# Side-chain swaps in a minibinder against a RelE/StbE family toxin

The target is a type II toxin-antitoxin system mRNA interferase toxin of the RelE/StbE family, from Acidobacteriota.

Target sequence: MKRIRWAAAAADDLEAIHDYLQKHYPASTKSTIHRLYDAARSLRRMPYRGRTGVTEGTRELVLAPLPYIIVYAVEQDVIHVFRVLHAAQDWQ

Starting binder sequence: MKEEELIEEIEDLKYNIIDLMDQLEARLGKESFRKHKEKYKSYKEEFEEVIENFSPENIKEAIKKLEDIFTKLFLLFLKILRESSQ

All structures and outcomes here are computed predictions, with no experiment to confirm them.

## Trial 1: F74Q + L75M

When F74Q + L75M is introduced into the starting design, our first reference, predicted binding is greatly weakened. Both positions lie in the binder's third helix, where Phe74 rests against the target's Leu14, Ile33 and Tyr37, and Leu75 against its His18.

The variant cannot be placed reliably, so there are no new contacts to read. A polar glutamine is probably a poor substitute for an aromatic ring on such a greasy patch, but the methionine may share the blame. Neither swap is kept.

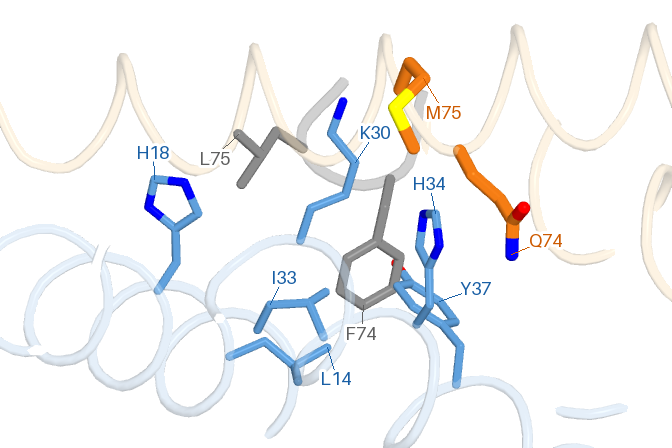
F74Q + L75M near target Leu14, His18, Ile33 and Tyr37, with old side chains in gray, new ones in orange and target residues in blue. Here and below, any dashes link polar atoms that lie close in one sampled model; the discussion ignores those that don't recur across predictions.

## Trial 2: L75A

L75A: a far worse predicted binder than the reference, which stands. Alanine removes the branched end of the leucine that lies against target His18, and again the model finds no convincing arrangement of the complex. With only one residue changed, the loss belongs to position 75. Covering that histidine apparently matters more than the modest contact suggests.

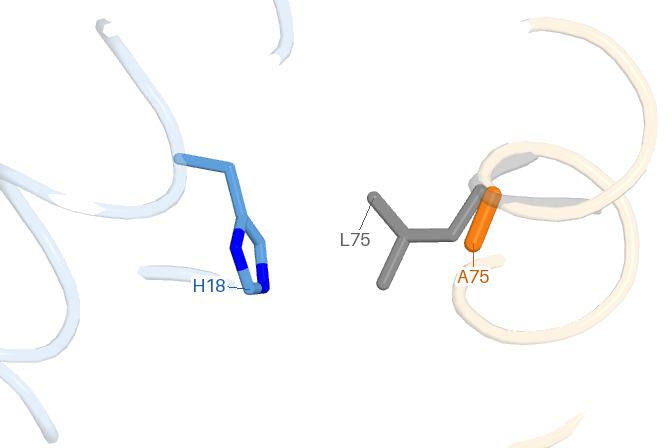
L75A beside target His18.

## Trial 3: N16M + S85M

With N16M + S85M, the complex is predicted to form less readily, so the pair is dropped. Asn16, in the binder's first helix, hydrogen-bonds to target His34 and Asp38. Methionine lies against both of these and Tyr37, but makes neither bond. At the end of the third helix, Met85 covers target Ala7 and Ala8, where serine only grazes Ala8.

Elsewhere, binder Gln23 gains a hydrogen bond to target Trp6, and binder Thr71 leaves target Lys30. The lost Asn16 bonds are a plausible cause, though the two swaps cannot be separated.

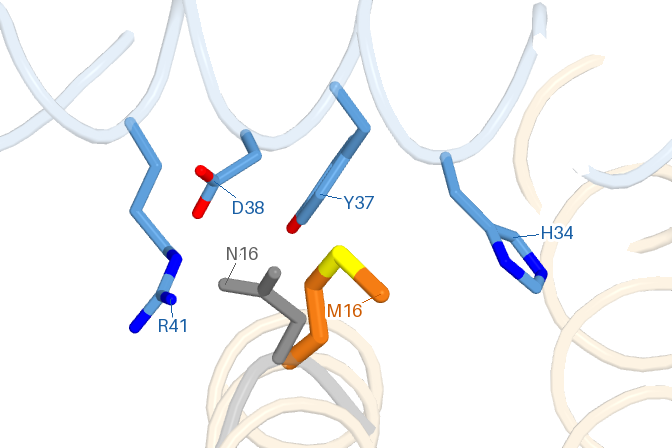
N16M among target His34, Tyr37, Asp38 and Arg41.

## Trial 4: Q23V

When Q23V is introduced into the reference, modelled binding is weakened. Gln23 reaches from the binder's first helix to hydrogen-bond with target Tyr37, whereas the shorter, nonpolar valine makes no lasting contact. Farther off, binder Arg82 picks up target Ala11 and binder Leu78 loses target Glu15. The position seems to need reach and a polar tip, and valine's dislike of helices may add to the cost. Gln23 stays.

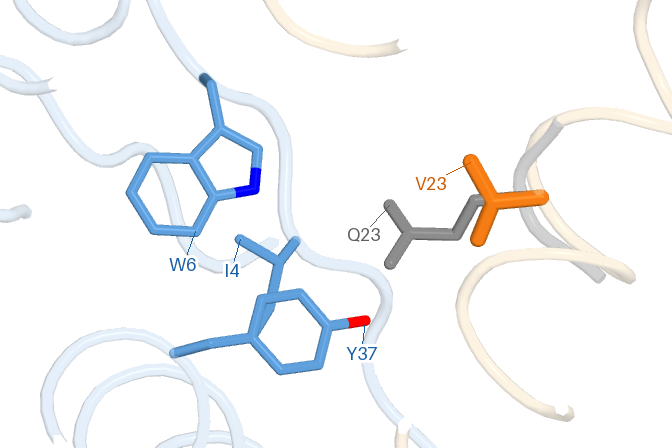
Q23V with target Ile4, Trp6 and Tyr37.

## Trial 5: L20Q + L75A

L20Q + L75A: a much worse binder by prediction, and not carried forward. In the reference, the first helix's Leu20 leans on target Tyr37 and Leu75 on target His18, while the variant has no trustworthy placement. Since L75A is very damaging by itself, we learn little about glutamine at position 20.

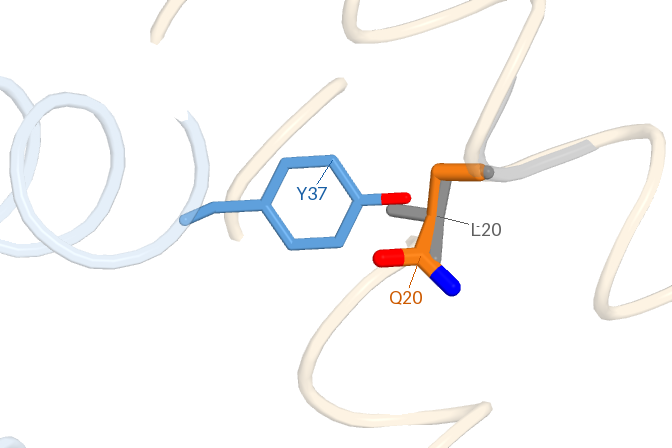
L20Q beside target Tyr37, with the variant laid onto the earlier design's pose.

## Trial 6: N16V + F70R

Upon swapping in N16V + F70R, the complex is expected to form far less readily, and the reference holds. Phe70, in the binder's third helix, sits against target Ile33, His34 and Tyr37. Arginine would bring a charge into that ring-lined site, and valine cannot reproduce Asn16's hydrogen bonds to target His34 and Asp38. Either could be responsible, and the modelled complex is too uncertain to show what the new side chains do.

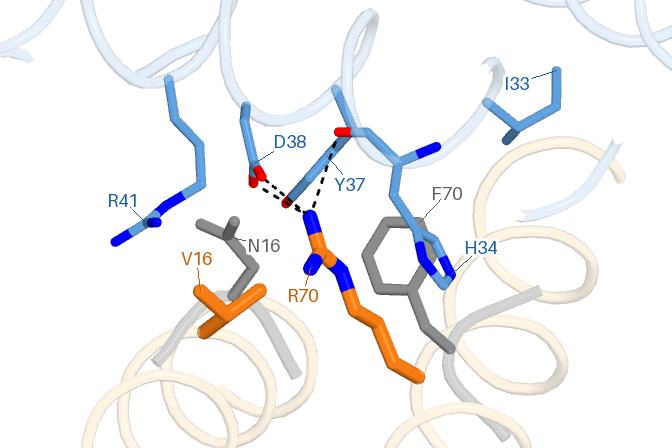
N16V + F70R with target Ile33, His34, Tyr37, Asp38 and Arg41.

## Trial 7: E67L

When E67L is introduced, predicted binding is greatly improved. Glu67, in the binder's third helix, only brushes target Lys30 and Ser31, with no salt bridge to the lysine despite their opposite charges. Leucine settles against target Lys30 and His34.

A lysine has a long hydrocarbon stem, and together with a histidine ring it can offer a good surface for a nonpolar side chain. That probably explains the gain. The E67L design becomes the reference.

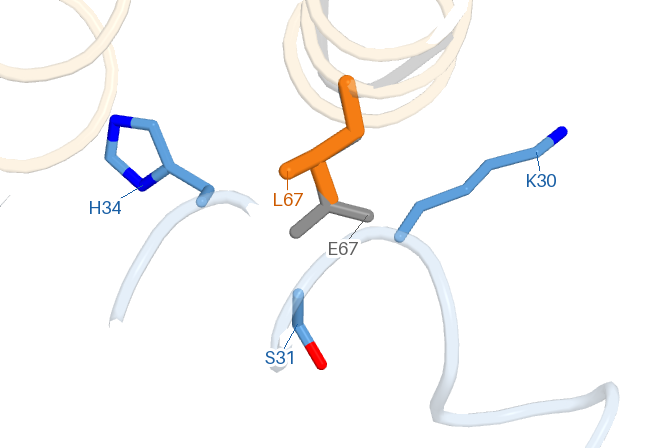
E67L next to target Lys30, Ser31 and His34.

## Trial 8: Y15Q + L75E

Y15Q + L75E: a far worse predicted binder than the new reference, so both swaps are discarded. In this reference, the first helix's Tyr15 only skims target Arg41, and glutamine does the same. Glu75 trades leucine's packing against target His18 for a hydrogen bond to it, and binder Asn16 adds packing against target Asp38.

Given L75A, suspicion falls on position 75, although Y15Q is not cleared. A hydrogen bond may not repay the cost of pulling a carboxylate out of water and losing a nonpolar contact.

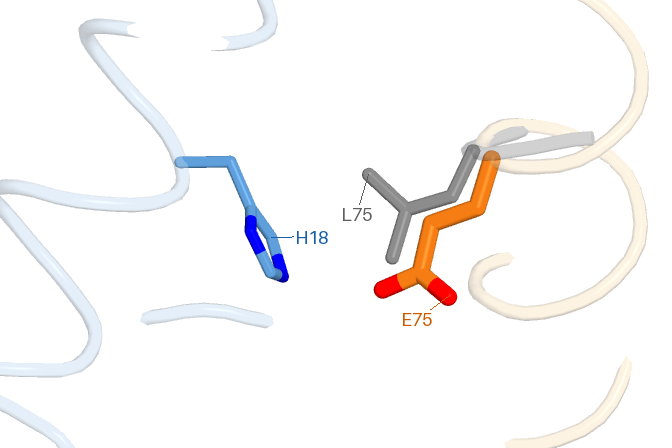
L75E beside target His18.

## Trial 9: N16Q + F77L

With N16Q + F77L, the modelled complex forms much less readily, and the reference is unchanged. The longer Gln16 keeps the hydrogen bond to target Asp38 and lies against Tyr37 and Arg41, but gives up His34. In the third helix, Leu77 fails to hold the contact that phenylalanine makes with target Trp6.

The disturbance spreads. Binder Asp19 and Leu81 lose their packing against target Arg41 and Ala11 respectively, and the binder's Asp12 comes near the like-charged target Asp38. New contacts, from binder Phe74 to target Trp6 and binder Arg82 to target Asp12, evidently do not compensate. Either swap could be at fault.

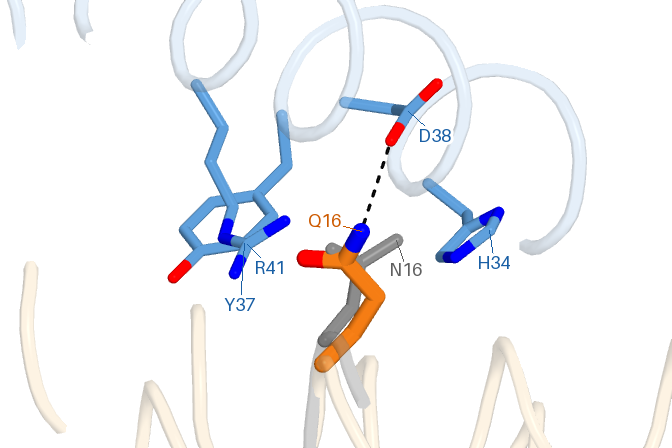
N16Q among target His34, Tyr37, Asp38 and Arg41.

## Trial 10: L75I + S85Y

When L75I + S85Y is introduced, computed binding is left essentially unchanged. Isoleucine preserves the contact with target His18. Tyr85 goes well beyond serine's light touch, lying over target Ala7 and Ala8 and hydrogen-bonding to the Trp6 backbone.

The simplest reading is that position 75 tolerates leucine's isomer and that extra contacts at the helix end add little, though a gain could be masking a loss. The pair is not adopted.

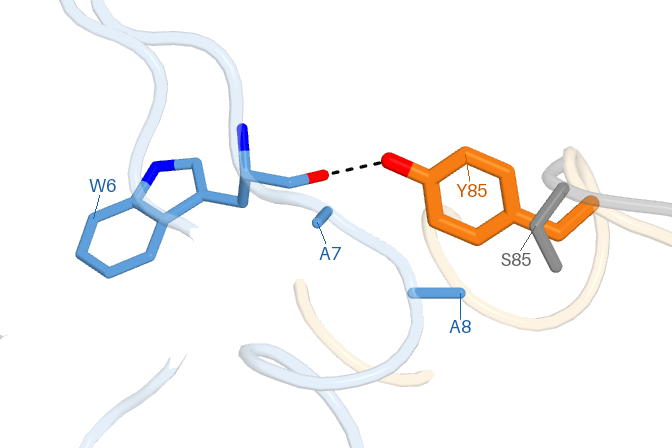
S85Y with target Trp6, Ala7 and Ala8.

## Trial 11: L13I + L81V

L13I + L81V: a better predicted binder. Ile13, in the first helix, meets target His34 as leucine does, and Val81, in the third, keeps target Trp6 and Ala11. The partners are the same, so the contacts do not explain the gain or tell us which swap supplies it. Both join Leu67 in the new reference.

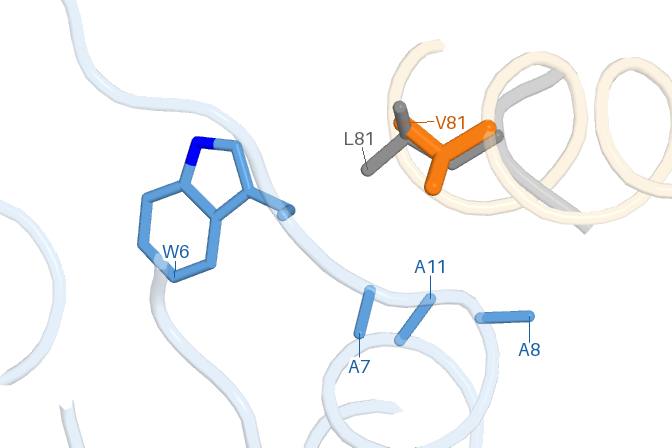
L81V with target Trp6, Ala7, Ala8 and Ala11.

## Trial 12: L67M + L75V

Upon making L67M + L75V, the complex is predicted to form far less readily, so both leucines stay. Leu67 now touches target Lys30, Ser31 and His34, and methionine lets go of Ser31. Val75 still reaches target His18. Binder Ile13 also loses its packing against target His34, as does binder Asp68 against target Lys30.

Valine may be too small to cover His18 well, or the flexible methionine may loosen the region around Lys30. This pair cannot distinguish the two.

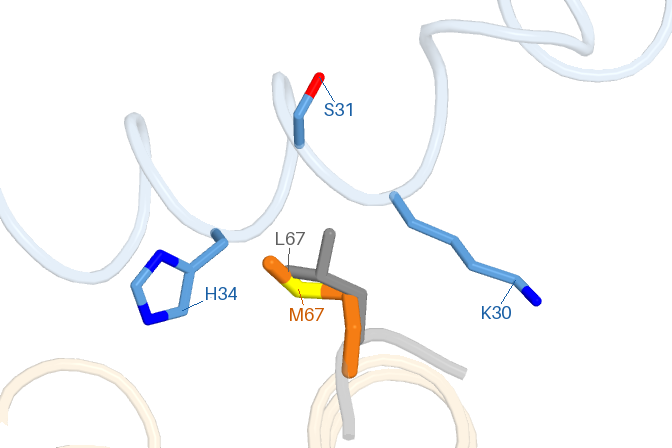
L67M next to target Lys30, Ser31 and His34.

## Trial 13: R34K

When R34K is introduced, predicted binding stays about the same. The binder's Arg34 is in its second helix, and neither it nor lysine engages the target steadily. A swap that conserves charge away from the interface would be expected to matter little. The reference keeps arginine.

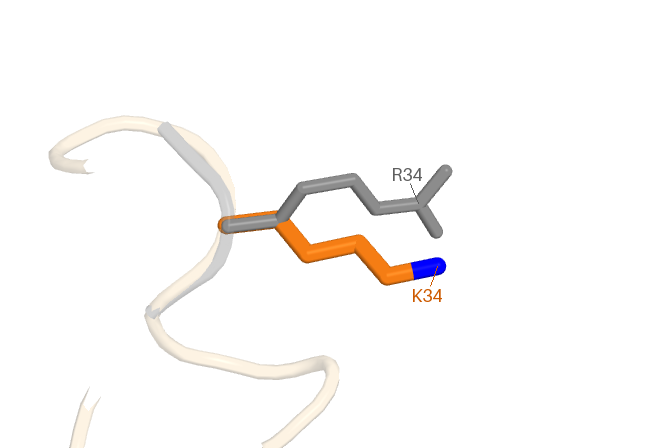
R34K, with no target residue close enough to draw.

## Trial 14: I7K

I7K: no real change in predicted binding. This swap, early in the binder's first helix, replaces a nonpolar side chain with a charged one. Neither has a stable target contact, which is presumably why such a large chemical change goes unnoticed. Ile7 remains.

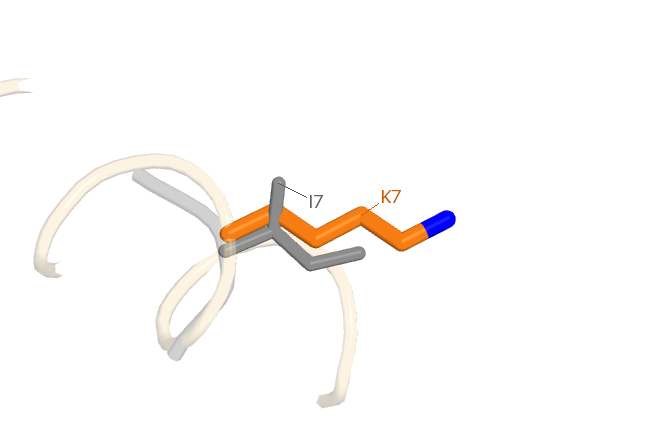
I7K, with no target residue near enough to appear.

## Trial 15: N58P

With N58P, the modelled complex forms about as readily as before. Position 58 is in a binder loop and has no persistent target contact with either residue. Proline restricts the backbone, which this loop seems to accept, but the swap is not kept.

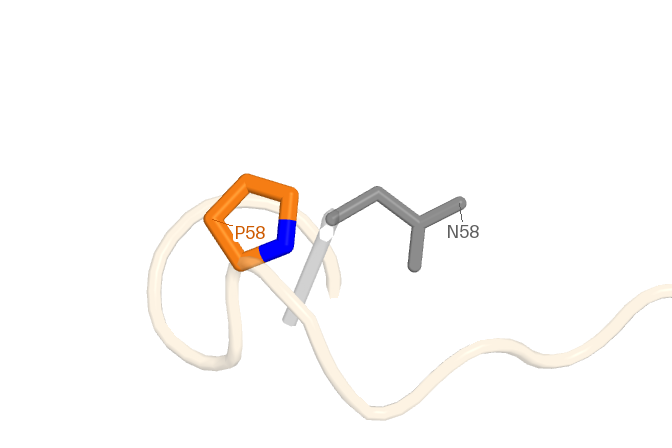
N58P, with no target residue within drawing range.

## Trial 16: D19A

When D19A is introduced, binding is predicted to be essentially unchanged. Asp19, in the binder's first helix, hydrogen-bonds to target Tyr37 and forms salt bridges with target Arg41 and Arg44. Alanine retains only the packing against Arg41.

Those polar interactions look important, yet their loss hardly registers. Perhaps they only just repay the cost of stripping water from the charged groups. The reference keeps Asp19.

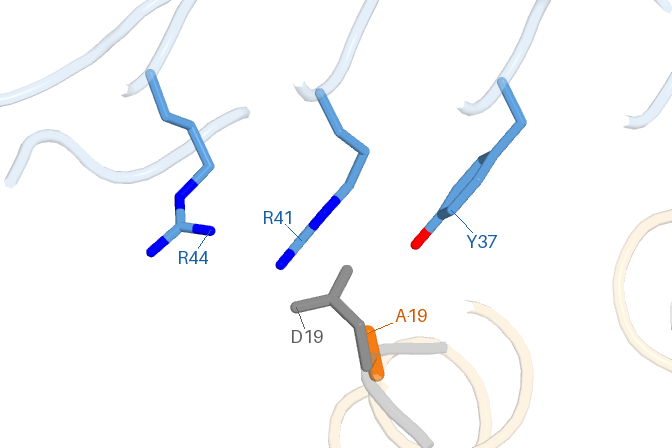
D19A facing target Tyr37, Arg41 and Arg44.

## Trial 17: T71Q

T71Q: a worse binder in the prediction, and set aside. Thr71, in the binder's third helix, rests on target Lys30. Glutamine keeps that contact and also reaches target His18, both packing against it and hydrogen-bonding to it. The contacts alone do not account for the decline. One possibility is that an amide is unwelcome where binder Leu75 covers the same histidine.

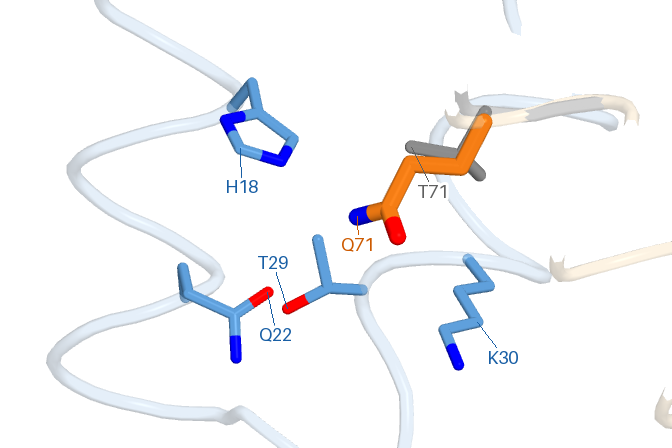
T71Q with target His18, Gln22, Thr29 and Lys30.

## Trial 18: L75N

Upon swapping in L75N, the complex is expected to form much less readily. Asparagine is shaped roughly like leucine but is polar, and it makes only glancing contact with target His18. Taken with the alanine result, this suggests that the site needs both bulk and nonpolar character. Leu75 stays.

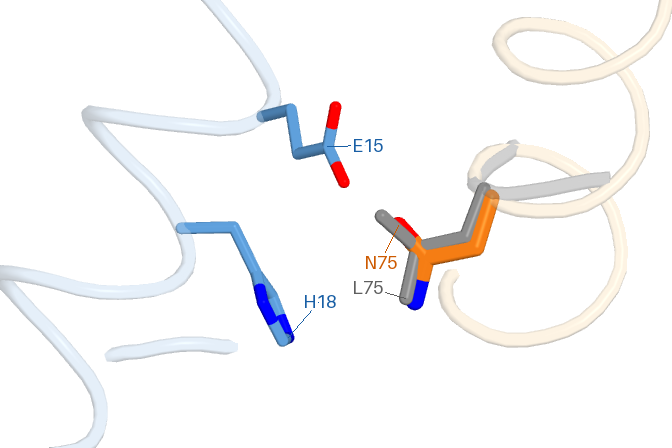
L75N beside target Glu15 and His18.

## Trial 19: D19Q + L75A

When D19Q + L75A is introduced, predicted binding is sharply weakened, and the reference stands. Gln19 stays against target Arg41 and hydrogen-bonds to Arg44, but lacks aspartate's salt bridges and its bond to Tyr37. Ala75 falls short of target His18. Binder Gln23 also loses its bond to target Tyr37, while binder Phe74 gains target Trp6 and binder Arg82 bonds to the backbone of target Ala11.

L75A is the likelier cause, since it is harmful alone and position 19 tolerates alanine, though D19Q is never tested by itself.

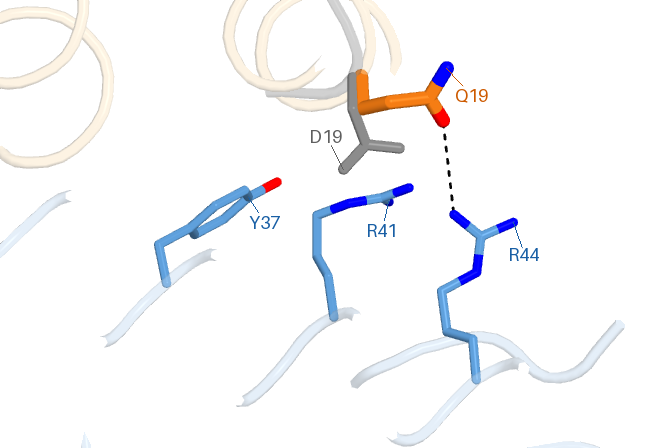
D19Q facing target Tyr37, Arg41 and Arg44.

## The final design: L13I + E67L + L81V

The best design is the one from trial 11. It is predicted to bind far better than the start, and its interface is modelled with confidence.

Final binder sequence: MKEEELIEEIEDIKYNIIDLMDQLEARLGKESFRKHKEKYKSYKEEFEEVIENFSPENIKEAIKKLLDIFTKLFLLFLKIVRESSQ

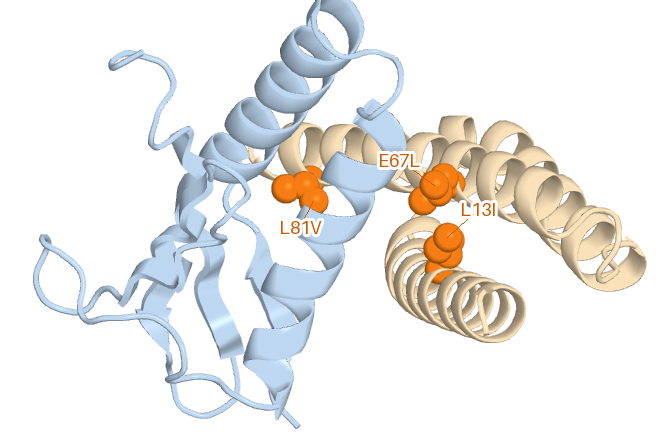
The whole final complex, with the target in pale blue, the binder in pale orange and the side chains from L13I + E67L + L81V as orange spheres.

## What this target wants from a binder

The predictions favor a largely nonpolar face along the binder's third helix. The clearest evidence is for Leu67 against target Lys30 and His34, and Leu75 against target His18. Position 75 appears to need a branched hydrocarbon of leucine's size. Alanine and asparagine each cost a great deal, isoleucine is tolerated in a pair, and methionine, valine and glutamate appear only in pairs that fare badly.

Binder Phe70, Phe74 and Phe77 extend that face across target Trp6, Leu14, Ile33, His34 and Tyr37. They seem best left aromatic, although none is changed alone. Val81 is favored together with Ile13, and binder Arg82, never varied, forms salt bridges with target Asp12 and Glu15.

On the first helix, the predictions favor particular polar side chains: Gln23 to reach target Tyr37 and, on paired evidence only, Asn16 to bridge target His34 and Asp38. Asp19's salt bridges appear dispensable, and the swaps at binder positions 7, 34 and 58 make little difference.

Avoid shrinking position 75, bringing polar side chains up to target His18, or assuming that an added hydrogen bond is a gain. Here, well-placed nonpolar packing does the most for predicted binding.